Nanobody designs against a DUF1876 domain-containing protein

The site on this Actinomycetes protein poses a problem of mixed chemistry. Along a helix, acidic side chains sit among leucines, valines and histidines, with strands and loops running alongside. A binder has to cover the nonpolar patches without stranding the neighboring charges, which are costly to take out of water.

Target sequence: MIHTKRWTVDVLLTEDDGHTRAEAALRPGPRSDSERELRGVGHARRHPADAEIPKIGDEVAASRALSELAHLLLDVAAGHIEAVTHQTAHLRMPQHHQGVRP

Starting nanobody: QVQLVESGGGLVQPGGSLRLSCAASGSGFIVLRMGWYRQAPGKQRELVAHISVLGPIIYADSVKGRFTISRDNAKNTVYLQMNSLKPEDTAVYYCNERSRRRGDGGYSSRKLYNSWGQGTQVTVSS

Predicted starting complex, target first:
């Protein structure tokens, strides 16, 4: 038997002349109860060189919000694994992220 | 950093009940789970219960059916209802949280924070 779960992520973008803030809210299940949600936040500021492409701020901010949310989910999962295995879990990227440039 | 304020410990007879609470405060952090650990004299600290920000709960086998953890997300407060207490539940109970500093997505810094309360004594004795 296949069991299905549905999670929803809502991304809200707020733009103010040259600055975009995105908020990605993950909610497990159909209830819109704020008791069970996880939020990632991302920002993007338009550089003078980017003035010709005004919608890139939306995409960058949303990407950053979703990226933070994804990492937070890994952190939640790591805590779950620790409780089950009675060991500290480090869910990390396969590469050495200390060398990654921003 | 997240600060934790615990309350509710005390002395109780076997079969009795206590309710512990722990309030988390601090700006700029995302609390991913909160929970309770305990340490009896001469023993290692052990998990009692924790609750994830998304709802899932884990209990130690020794407390299942007797203890209930719950959370008020609006207040960042976790509660532990302890019923049918036994002498072996005697320990210092510690609140714990795991959190992450709010960041800008796309950055790979992944520092996780853990904060501990000062502990509250629970004594179950005739």
């Amino acid at each position: 038997m296949i069991h299905t779960k549905r999670w929803t992520v809502d991304v809200l973008l707020t733009e103010d002349d040259g600055h975009t803030r995105a908020e990605a809210a993950l909610r497990p299940g159909p209830r819109s109860d704020s008791e069970r949600e996880l939020r990632g936040v991302g920002h993007a500021r338009r550089h003078p060189a980017d003035a010709e492409i005004p919608k890139i701020g939306d995409e960058v901010a949303a990407s950053r919000a979703l990226s933070e949310l994804a990492h937070l989910l890994l952190d939640v999962a790591a805590g779950h694994i620790e409780a089950v295995t009675h060991q500290t879990a480090h869910l990390r990227m396969p590469q050495h992220h200390q060398g990654v440039r921003p | 950093q997240v600060q934790l304020v615990e309350s509710g410990g005390g002395l109780v007879q076997p079969g009795g009940s206590l309710r512990l609470s722990c309030a988390a405060s601090g700006s700029g952090f995302i609390v991913l789970r909160m929970g309770w650990y305990r340490q009896a004299p001469g023993k290692q600290r052990e998990l009692v219960a924790h609750i994830s920000v998304l709802g899932p709960i884990i209990y130690a086998d020794s407390v299942k059916g007797r203890f209930t953890i719950s959370r008020d997300n609006a207040k960042n407060t976790v509660y532990l209802q302890m019923n049918s207490l036994k002498p072996e539940d005697t320990a210092v109970y510690y609140c714990n949280e795991r959190s992450r500093r709010r960041g800008d997505g796309g950055y790979s810094s992944r520092k996780l924070y853990n904060s501990w309360g000062q502990g509250t004594q629970v004594t179950v004795s005739s």

Numbering is sequential along each chain and follows no antibody scheme. All structures, and all verdicts on whether binding rises, falls or holds, are computed rather than measured. Each design is made from the best one so far, called the reference, and compared with it.

1. The first swap is R33F, in CDR1, where the arginine hydrogen-bonds to the backbone of target G79. Against the starting nanobody, the design is predicted to bind better, and it becomes the reference. The pose shifts, and the phenylalanine lies against target V76, G79 and H80. Glycine leaves an open spot on a helix surface, and a flat ring probably covers it better than a flexible, charged chain.

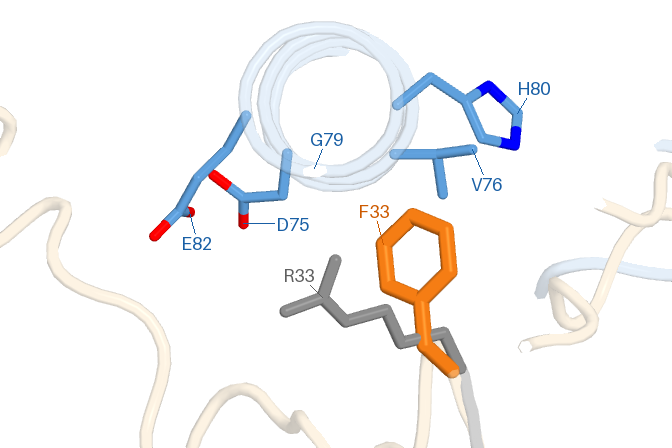
R33F near target V76, G79 and H80, with the old side chain in gray, the new one in orange and target residues in blue. Throughout, dashed lines are the polar contacts of just the one model drawn; a bond that most other predictions lack is treated as absent in the text.

2. S52D in CDR2 comes together with S108P in CDR3. Binder S52 rests on target H80, while S108 has no lasting contact. The pair enhances predicted affinity and is carried forward. In a shifted pose, D52 meets target V76, and P108 sits against target E68, H71 and L72. Binder L47, V53 and I58 pick up target A83, L38 and H80 respectively, while F33 keeps only G79. Proline may stiffen the loop as well as add surface, but neither swap can be credited alone.

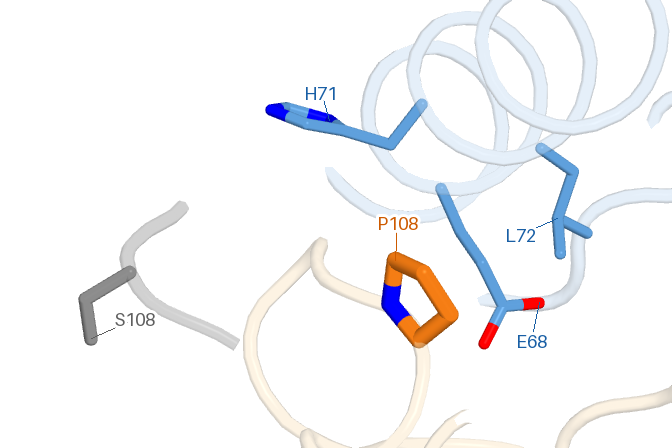
S108P beside target E68, H71 and L72, with the old binder laid onto the new pose.

3. F33H replaces the ring over target G79 with a smaller, polar one. Modelled binding comes out about equal to the reference, which keeps its phenylalanine. The histidine touches target V76 and G79 and hydrogen-bonds to the backbone of D75 and V76. Binder I58 gains target Q87, and binder V53 loses target L38. Either ring seems to serve, with the new hydrogen bonds perhaps just repaying the cost of burying a polar group.

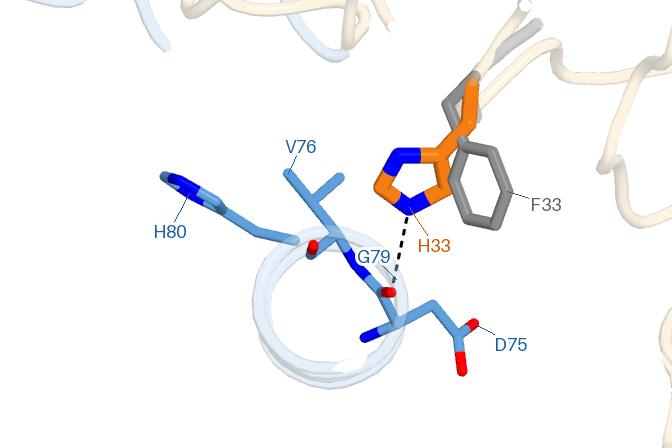
F33H with target D75, V76, G79 and H80.

4. R100K alters a CDR3 arginine that lies against target L72 and D75 and forms a salt bridge with D75. Predicted affinity after the swap stands below that of the reference. Lysine makes the same contacts, salt bridge included, so they do not explain the loss. Arginine's broad, flat guanidinium may pair with the carboxylate better than a compact amine can.

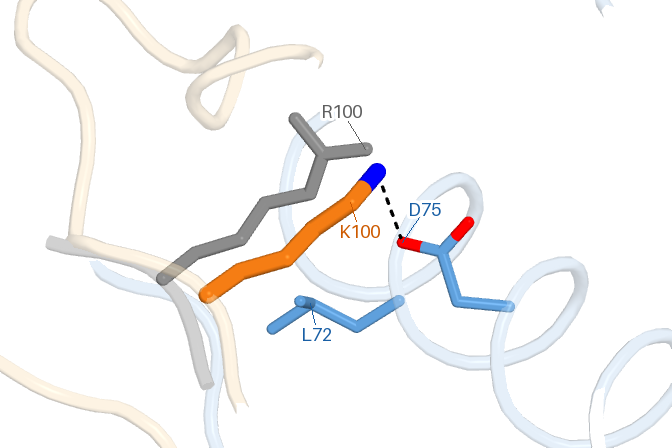
R100K with target L72 and D75.

5. G55Y puts a large ring on a CDR2 glycine that only grazes target R36. Set against the reference, the prediction is far worse. The tyrosine reaches target V76 and H80, but binder L54 trades target E37 for V76, and binder R100 comes off target L72. The loop may need glycine's backbone freedom, or the ring may displace neighbors that were already well seated.

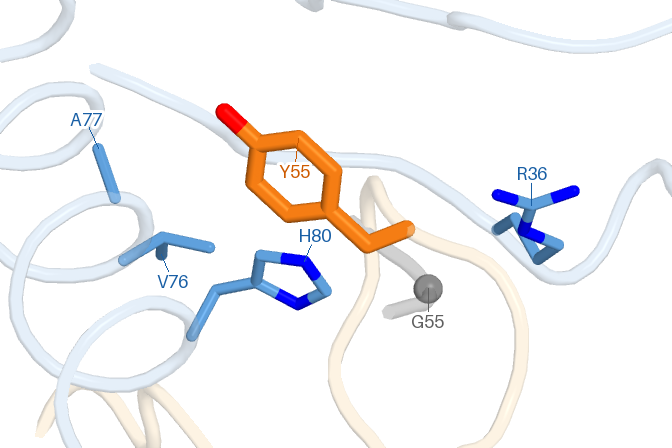
G55Y among target R36, V76, A77 and H80.

6. F33P changes the CDR1 residue covering target G79 to proline. The substitution sharply reduces predicted affinity. Proline holds no steady contact, and binder L32, L47 and I58 lose target V76, A83 and H80 respectively, although binder I30 and R102 gain packing on target E68. Proline probably falls short of the helix, and its constrained backbone may distort the loop.

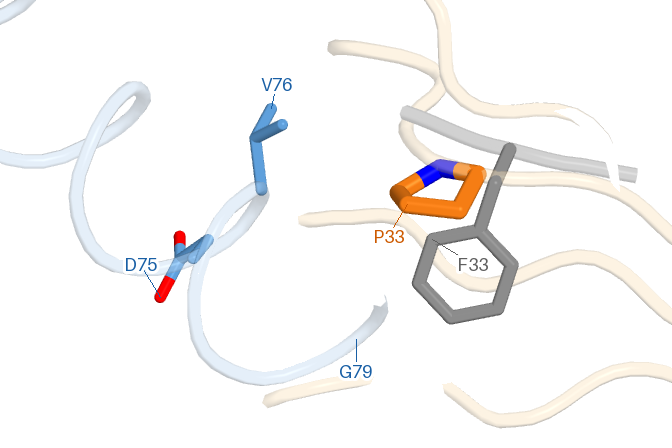
F33P with target D75, V76 and G79.

7. R98S shortens the CDR3 arginine that forms a salt bridge with target E82. With serine, computed binding comes out far weaker than for the reference. The new side chain merely brushes target H90, and the pose moves. Binder L47 and H50 leave target A83, and binder L32 leaves target L72. Contacts appear elsewhere, including binder R45 on target M93, but they apparently cannot replace a charge pair that may hold the nanobody in register.

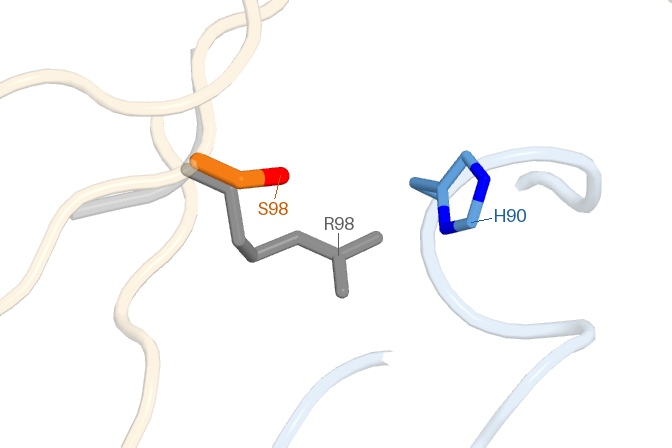
R98S near target H90, with the old binder laid onto the new pose.

8. L54G removes the CDR2 side chain that rests on P28 and E37, in the target's loops. Predicted affinity falls far below that of the reference. The model finds no pose it can place with confidence, so new contacts cannot be read. Losing a nonpolar anchor while loosening the loop beside binder G55 is a plausible cause, though a tentative one.

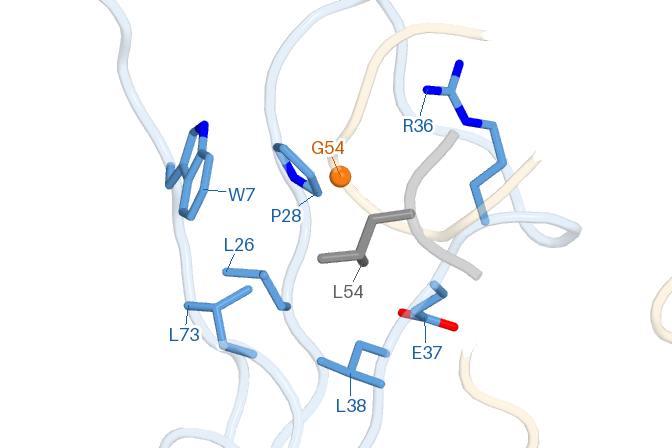
L54G and the surrounding target residues, including W7, P28, E37 and L38.

9. L54V gives the same position, against target P28 and E37, a shorter nonpolar side chain. Relative to the reference, modelled binding is far worse. The pose shifts, and valine touches target W7, P28 and L73 but no longer E37. Binder D52 gains a backbone hydrogen bond to target R36, and binder V53 meets target V76. Together with the glycine result, this suggests that leucine's length and shape matter, and that hydrophobicity alone is insufficient.

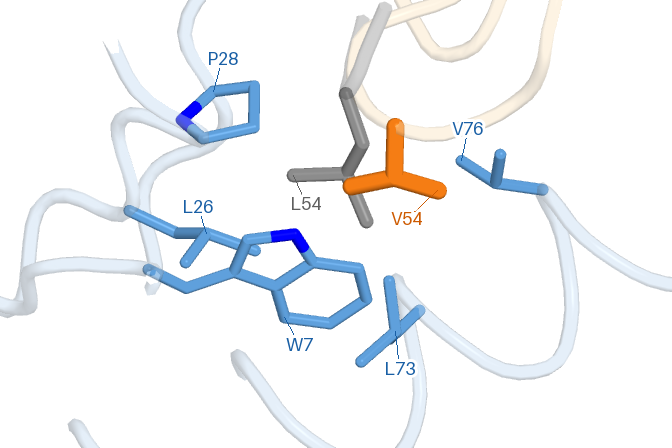
L54V with target W7, P28 and L73, the old binder laid onto the new pose.

10. I58N makes a polar residue of the CDR2 isoleucine lying on target H80 and A83. The substitution is roughly neutral for predicted affinity, and the reference stays. Asparagine hydrogen-bonds to H80 and still touches A83. Binder F33 and D52 also engage target H80, while binder H50 loses target A83. Histidine accepts both polar and nonpolar partners, so this looks like an even exchange.

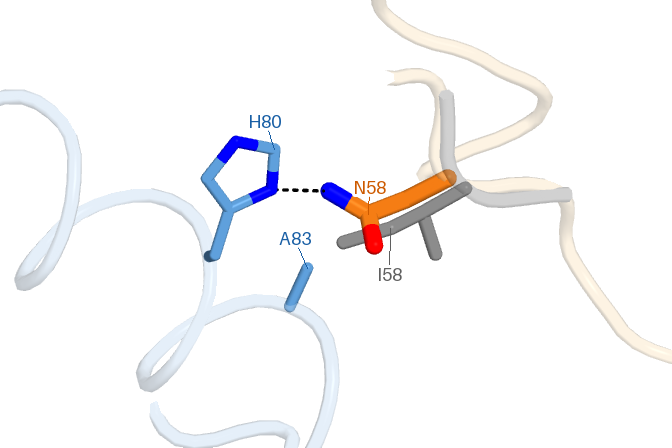
I58N beside target H80 and A83, with the old binder laid onto the new pose.

11. R98F puts an aromatic ring in place of the arginine paired with target E82. Binding is predicted to come out weaker than for the reference. Phenylalanine finds no stable partner, and the pose shifts. Further along CDR3, R102 loses its bonds to target R39 and E68, and G106 its bond to target S67. Neither a small residue nor a bulky one has replaced R98 without loss, which points to the charge pair as the useful feature.

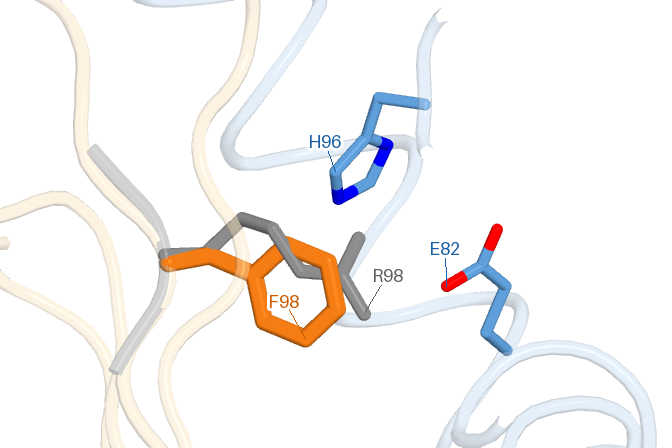
R98F with target E82 and H96.

12. P56Y changes a CDR2 proline that leans on target H80. Modelled affinity afterward stands far below that of the reference. Tyrosine still touches H80, and binder D52 gains contact with it, but in the shifted pose binder I58 loses it and binder L47 and H50 lose target A83. Proline probably sets the loop's shape so that several residues meet the helix at once.

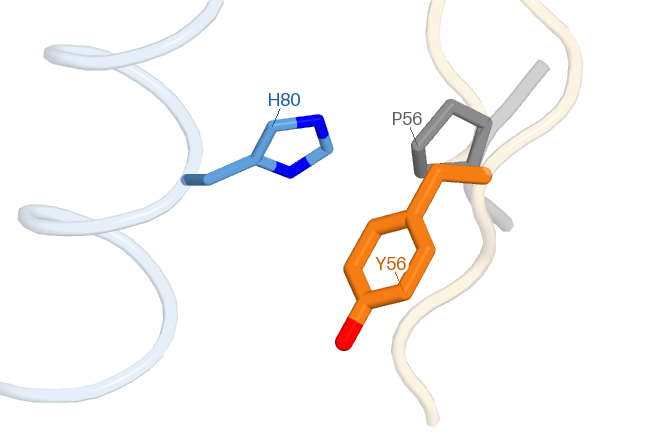
P56Y next to target H80.

13. Y59K replaces a CDR2 tyrosine that makes a backbone hydrogen bond to target Q87. The design is predicted to bind worse than the reference. Lysine has no lasting contact, and as the pose moves, binder G106 loses its bonds to target S67 and E68 and binder Y107 leaves target H71. Lysine could in principle make the same backbone bond, so the tyrosine ring may act indirectly, by supporting the nanobody's own structure.

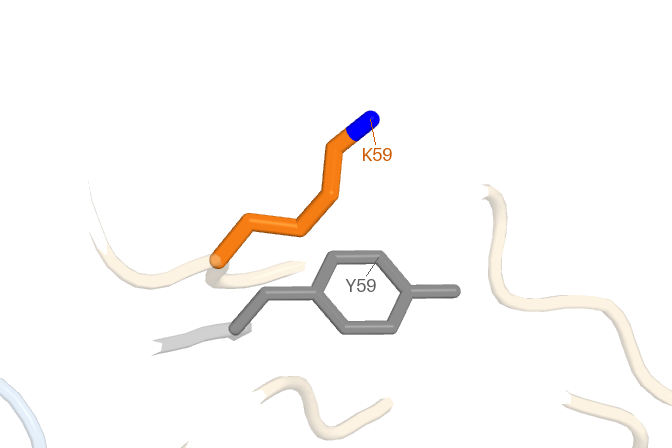
Y59K, with no target residue close enough to be drawn.

14. G106W adds a large side chain to a CDR3 glycine whose backbone hydrogen-bonds to target S67 and E68. The substitution reduces predicted affinity. Tryptophan settles on a different patch, target H43, A44 and R45. Binder G105 and R110 gain hydrogen bonds, but those at position 106 disappear, as does the one from binder R102 to target R39. Glycine likely allows a close approach to the helix that the new surface does not make up for.

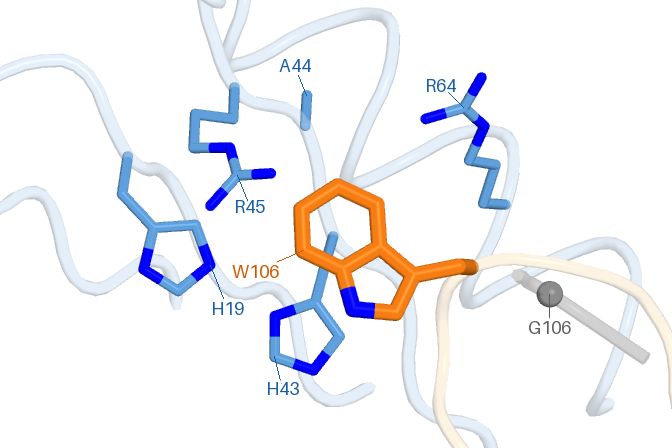
G106W with target H43, A44 and R45, the old binder laid onto the new pose.

15. D104A removes the charge from a CDR3 aspartate that has no steady contact with the target. With alanine, computed binding comes out stronger, and this design becomes the reference. Alanine makes no steady contact either, so the contacts offer no explanation. Dropping a negative charge from a loop that faces target E68 and D75 may ease long-range repulsion, or the loop may simply adopt its bound shape more readily.

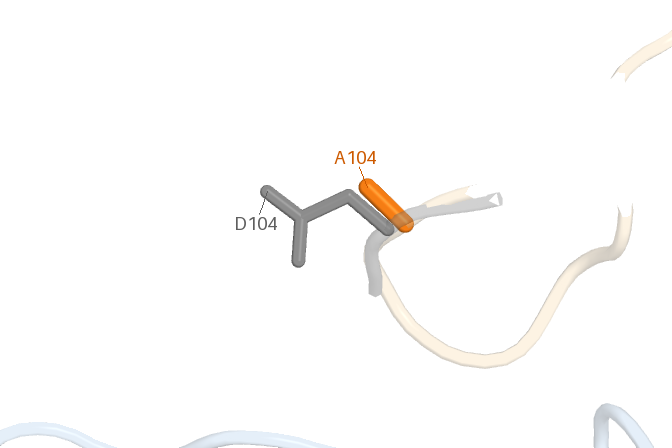
D104A, with no target residue near enough to be shown.

16. R100P substitutes proline for the arginine that covers target L72 and pairs with target D75. Predicted affinity stands far below that of the new reference. Proline hardly reaches either residue, and the pose shifts. Binder L112 moves onto target D75, while binder I58 loses target H80 and binder D61 its hydrogen bond to target Q87. Lysine kept the charge and the reach and cost less; proline gives up both and probably constrains the loop too.

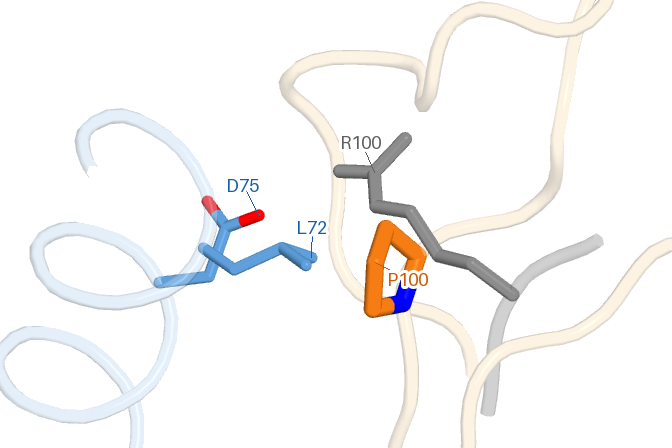
R100P with target L72 and D75.

17. I58Q and R102H are made together. In this reference, binder I58 touches target H80, A83 and V84, while binder R102 forms a salt bridge with target E68, lies on V41 and hydrogen-bonds to the backbone of R39. Against the reference, the pair is predicted to be far worse. Q58 retains only a hydrogen bond to H80, and H102 just skims E68. Since an amide at 58 was tolerated earlier, suspicion falls on losing the arginine's link between helix and strand, but neither swap is tested alone.

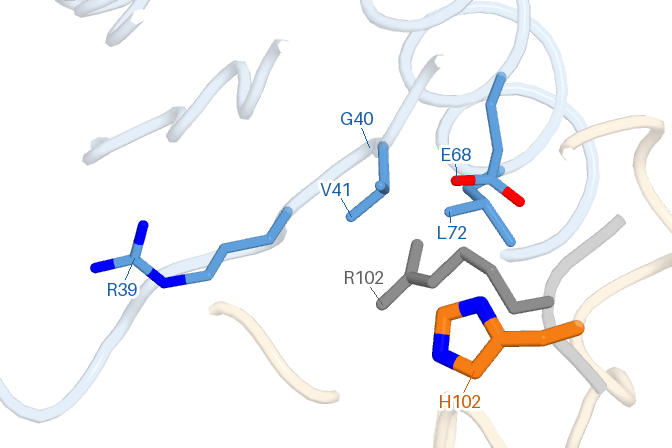
R102H with target R39, G40, V41, E68 and L72.

18. D52F is combined with R100D. Binder D52 rests on target V76, and binder R100 lies on target L72 and pairs with D75. The double substitution greatly reduces predicted affinity. F52 moves to target G79 and H80, while D100 keeps L72 but brings its negative charge close to D75. Binder L32 and H50 lose target L72 and A83. Repulsion fits the other results at position 100, though the phenylalanine's share cannot be separated.

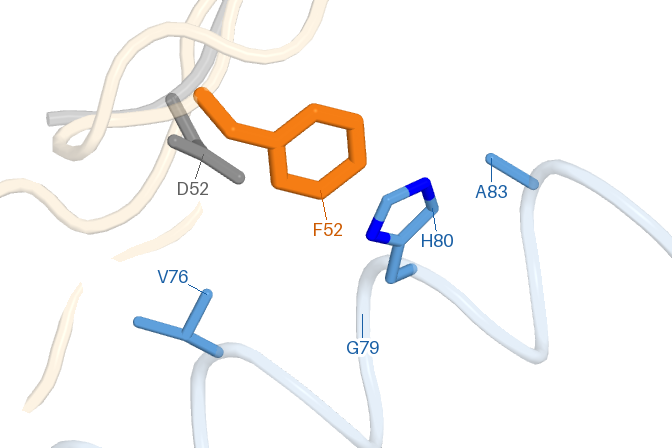
D52F with target V76, G79, H80 and A83.

19. F33M exchanges the ring on target G79 for a flexible, nonpolar chain. With methionine, modelled binding comes out weaker than for the reference. It touches G79 just as phenylalanine does, so the contacts do not distinguish them. Across this position, phenylalanine and histidine fare better than arginine, proline or methionine, which suggests a preference for a flat aromatic ring.

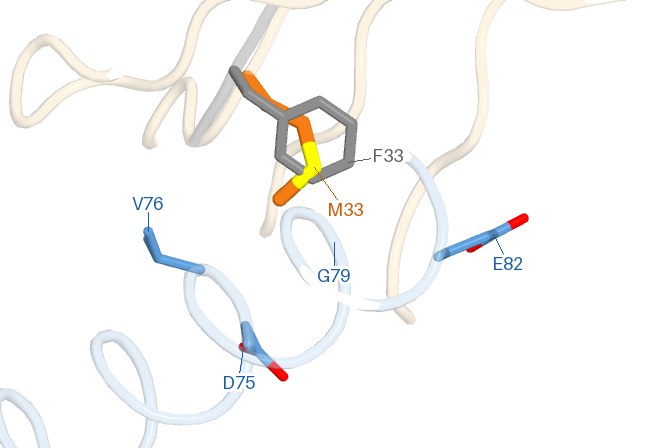
F33M with target D75, V76, G79 and E82.

The best design overall is design 15, carrying R33F, S52D, S108P and D104A. It is predicted to bind far better than the starting nanobody, with moderate confidence in the modelled interface.

Final sequence: QVQLVESGGGLVQPGGSLRLSCAASGSGFIVLFMGWYRQAPGKQRELVAHIDVLGPIIYADSVKGRFTISRDNAKNTVYLQMNSLKPEDTAVYYCNERSRRRGAGGYPSRKLYNSWGQGTQVTVSS

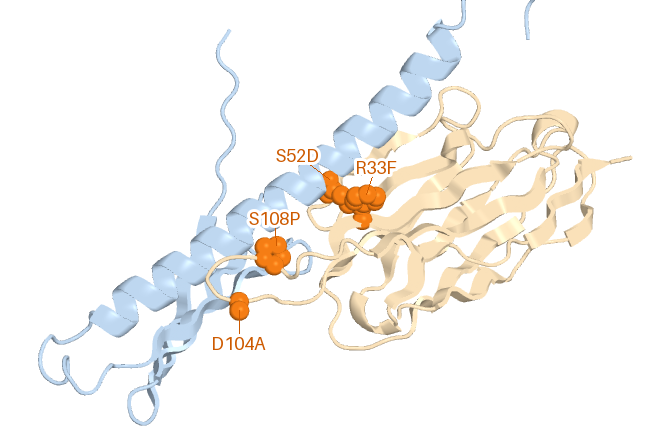
The final complex, with the target in pale blue, the binder in pale orange and the side chains that differ from the start as orange spheres.

For this target, the predictions favor a binder that answers the acidic residues of the helix with arginines: binder R98 for target E82, R100 for D75 and, on less direct evidence, R102 for E68. Between those charges they favor fitted packing, with an aromatic ring at binder 33 over target G79 and leucine at 54 against the target's P28 and E37. Position 58, facing target H80 and A83, accepts isoleucine or asparagine. D52 and P108 are favored as a pair, and alanine is preferred to aspartate at 104.

The predictions also favor keeping binder G55, P56, Y59 and G106, probably for the backbone shapes they support. The things to avoid are bulky rings in place of those glycines or that proline, proline at 33 or 100, a shorter side chain at 54, loss of the arginines and, most likely, negative charge facing target D75. In these models, new contacts seldom pay when they unseat the existing ones.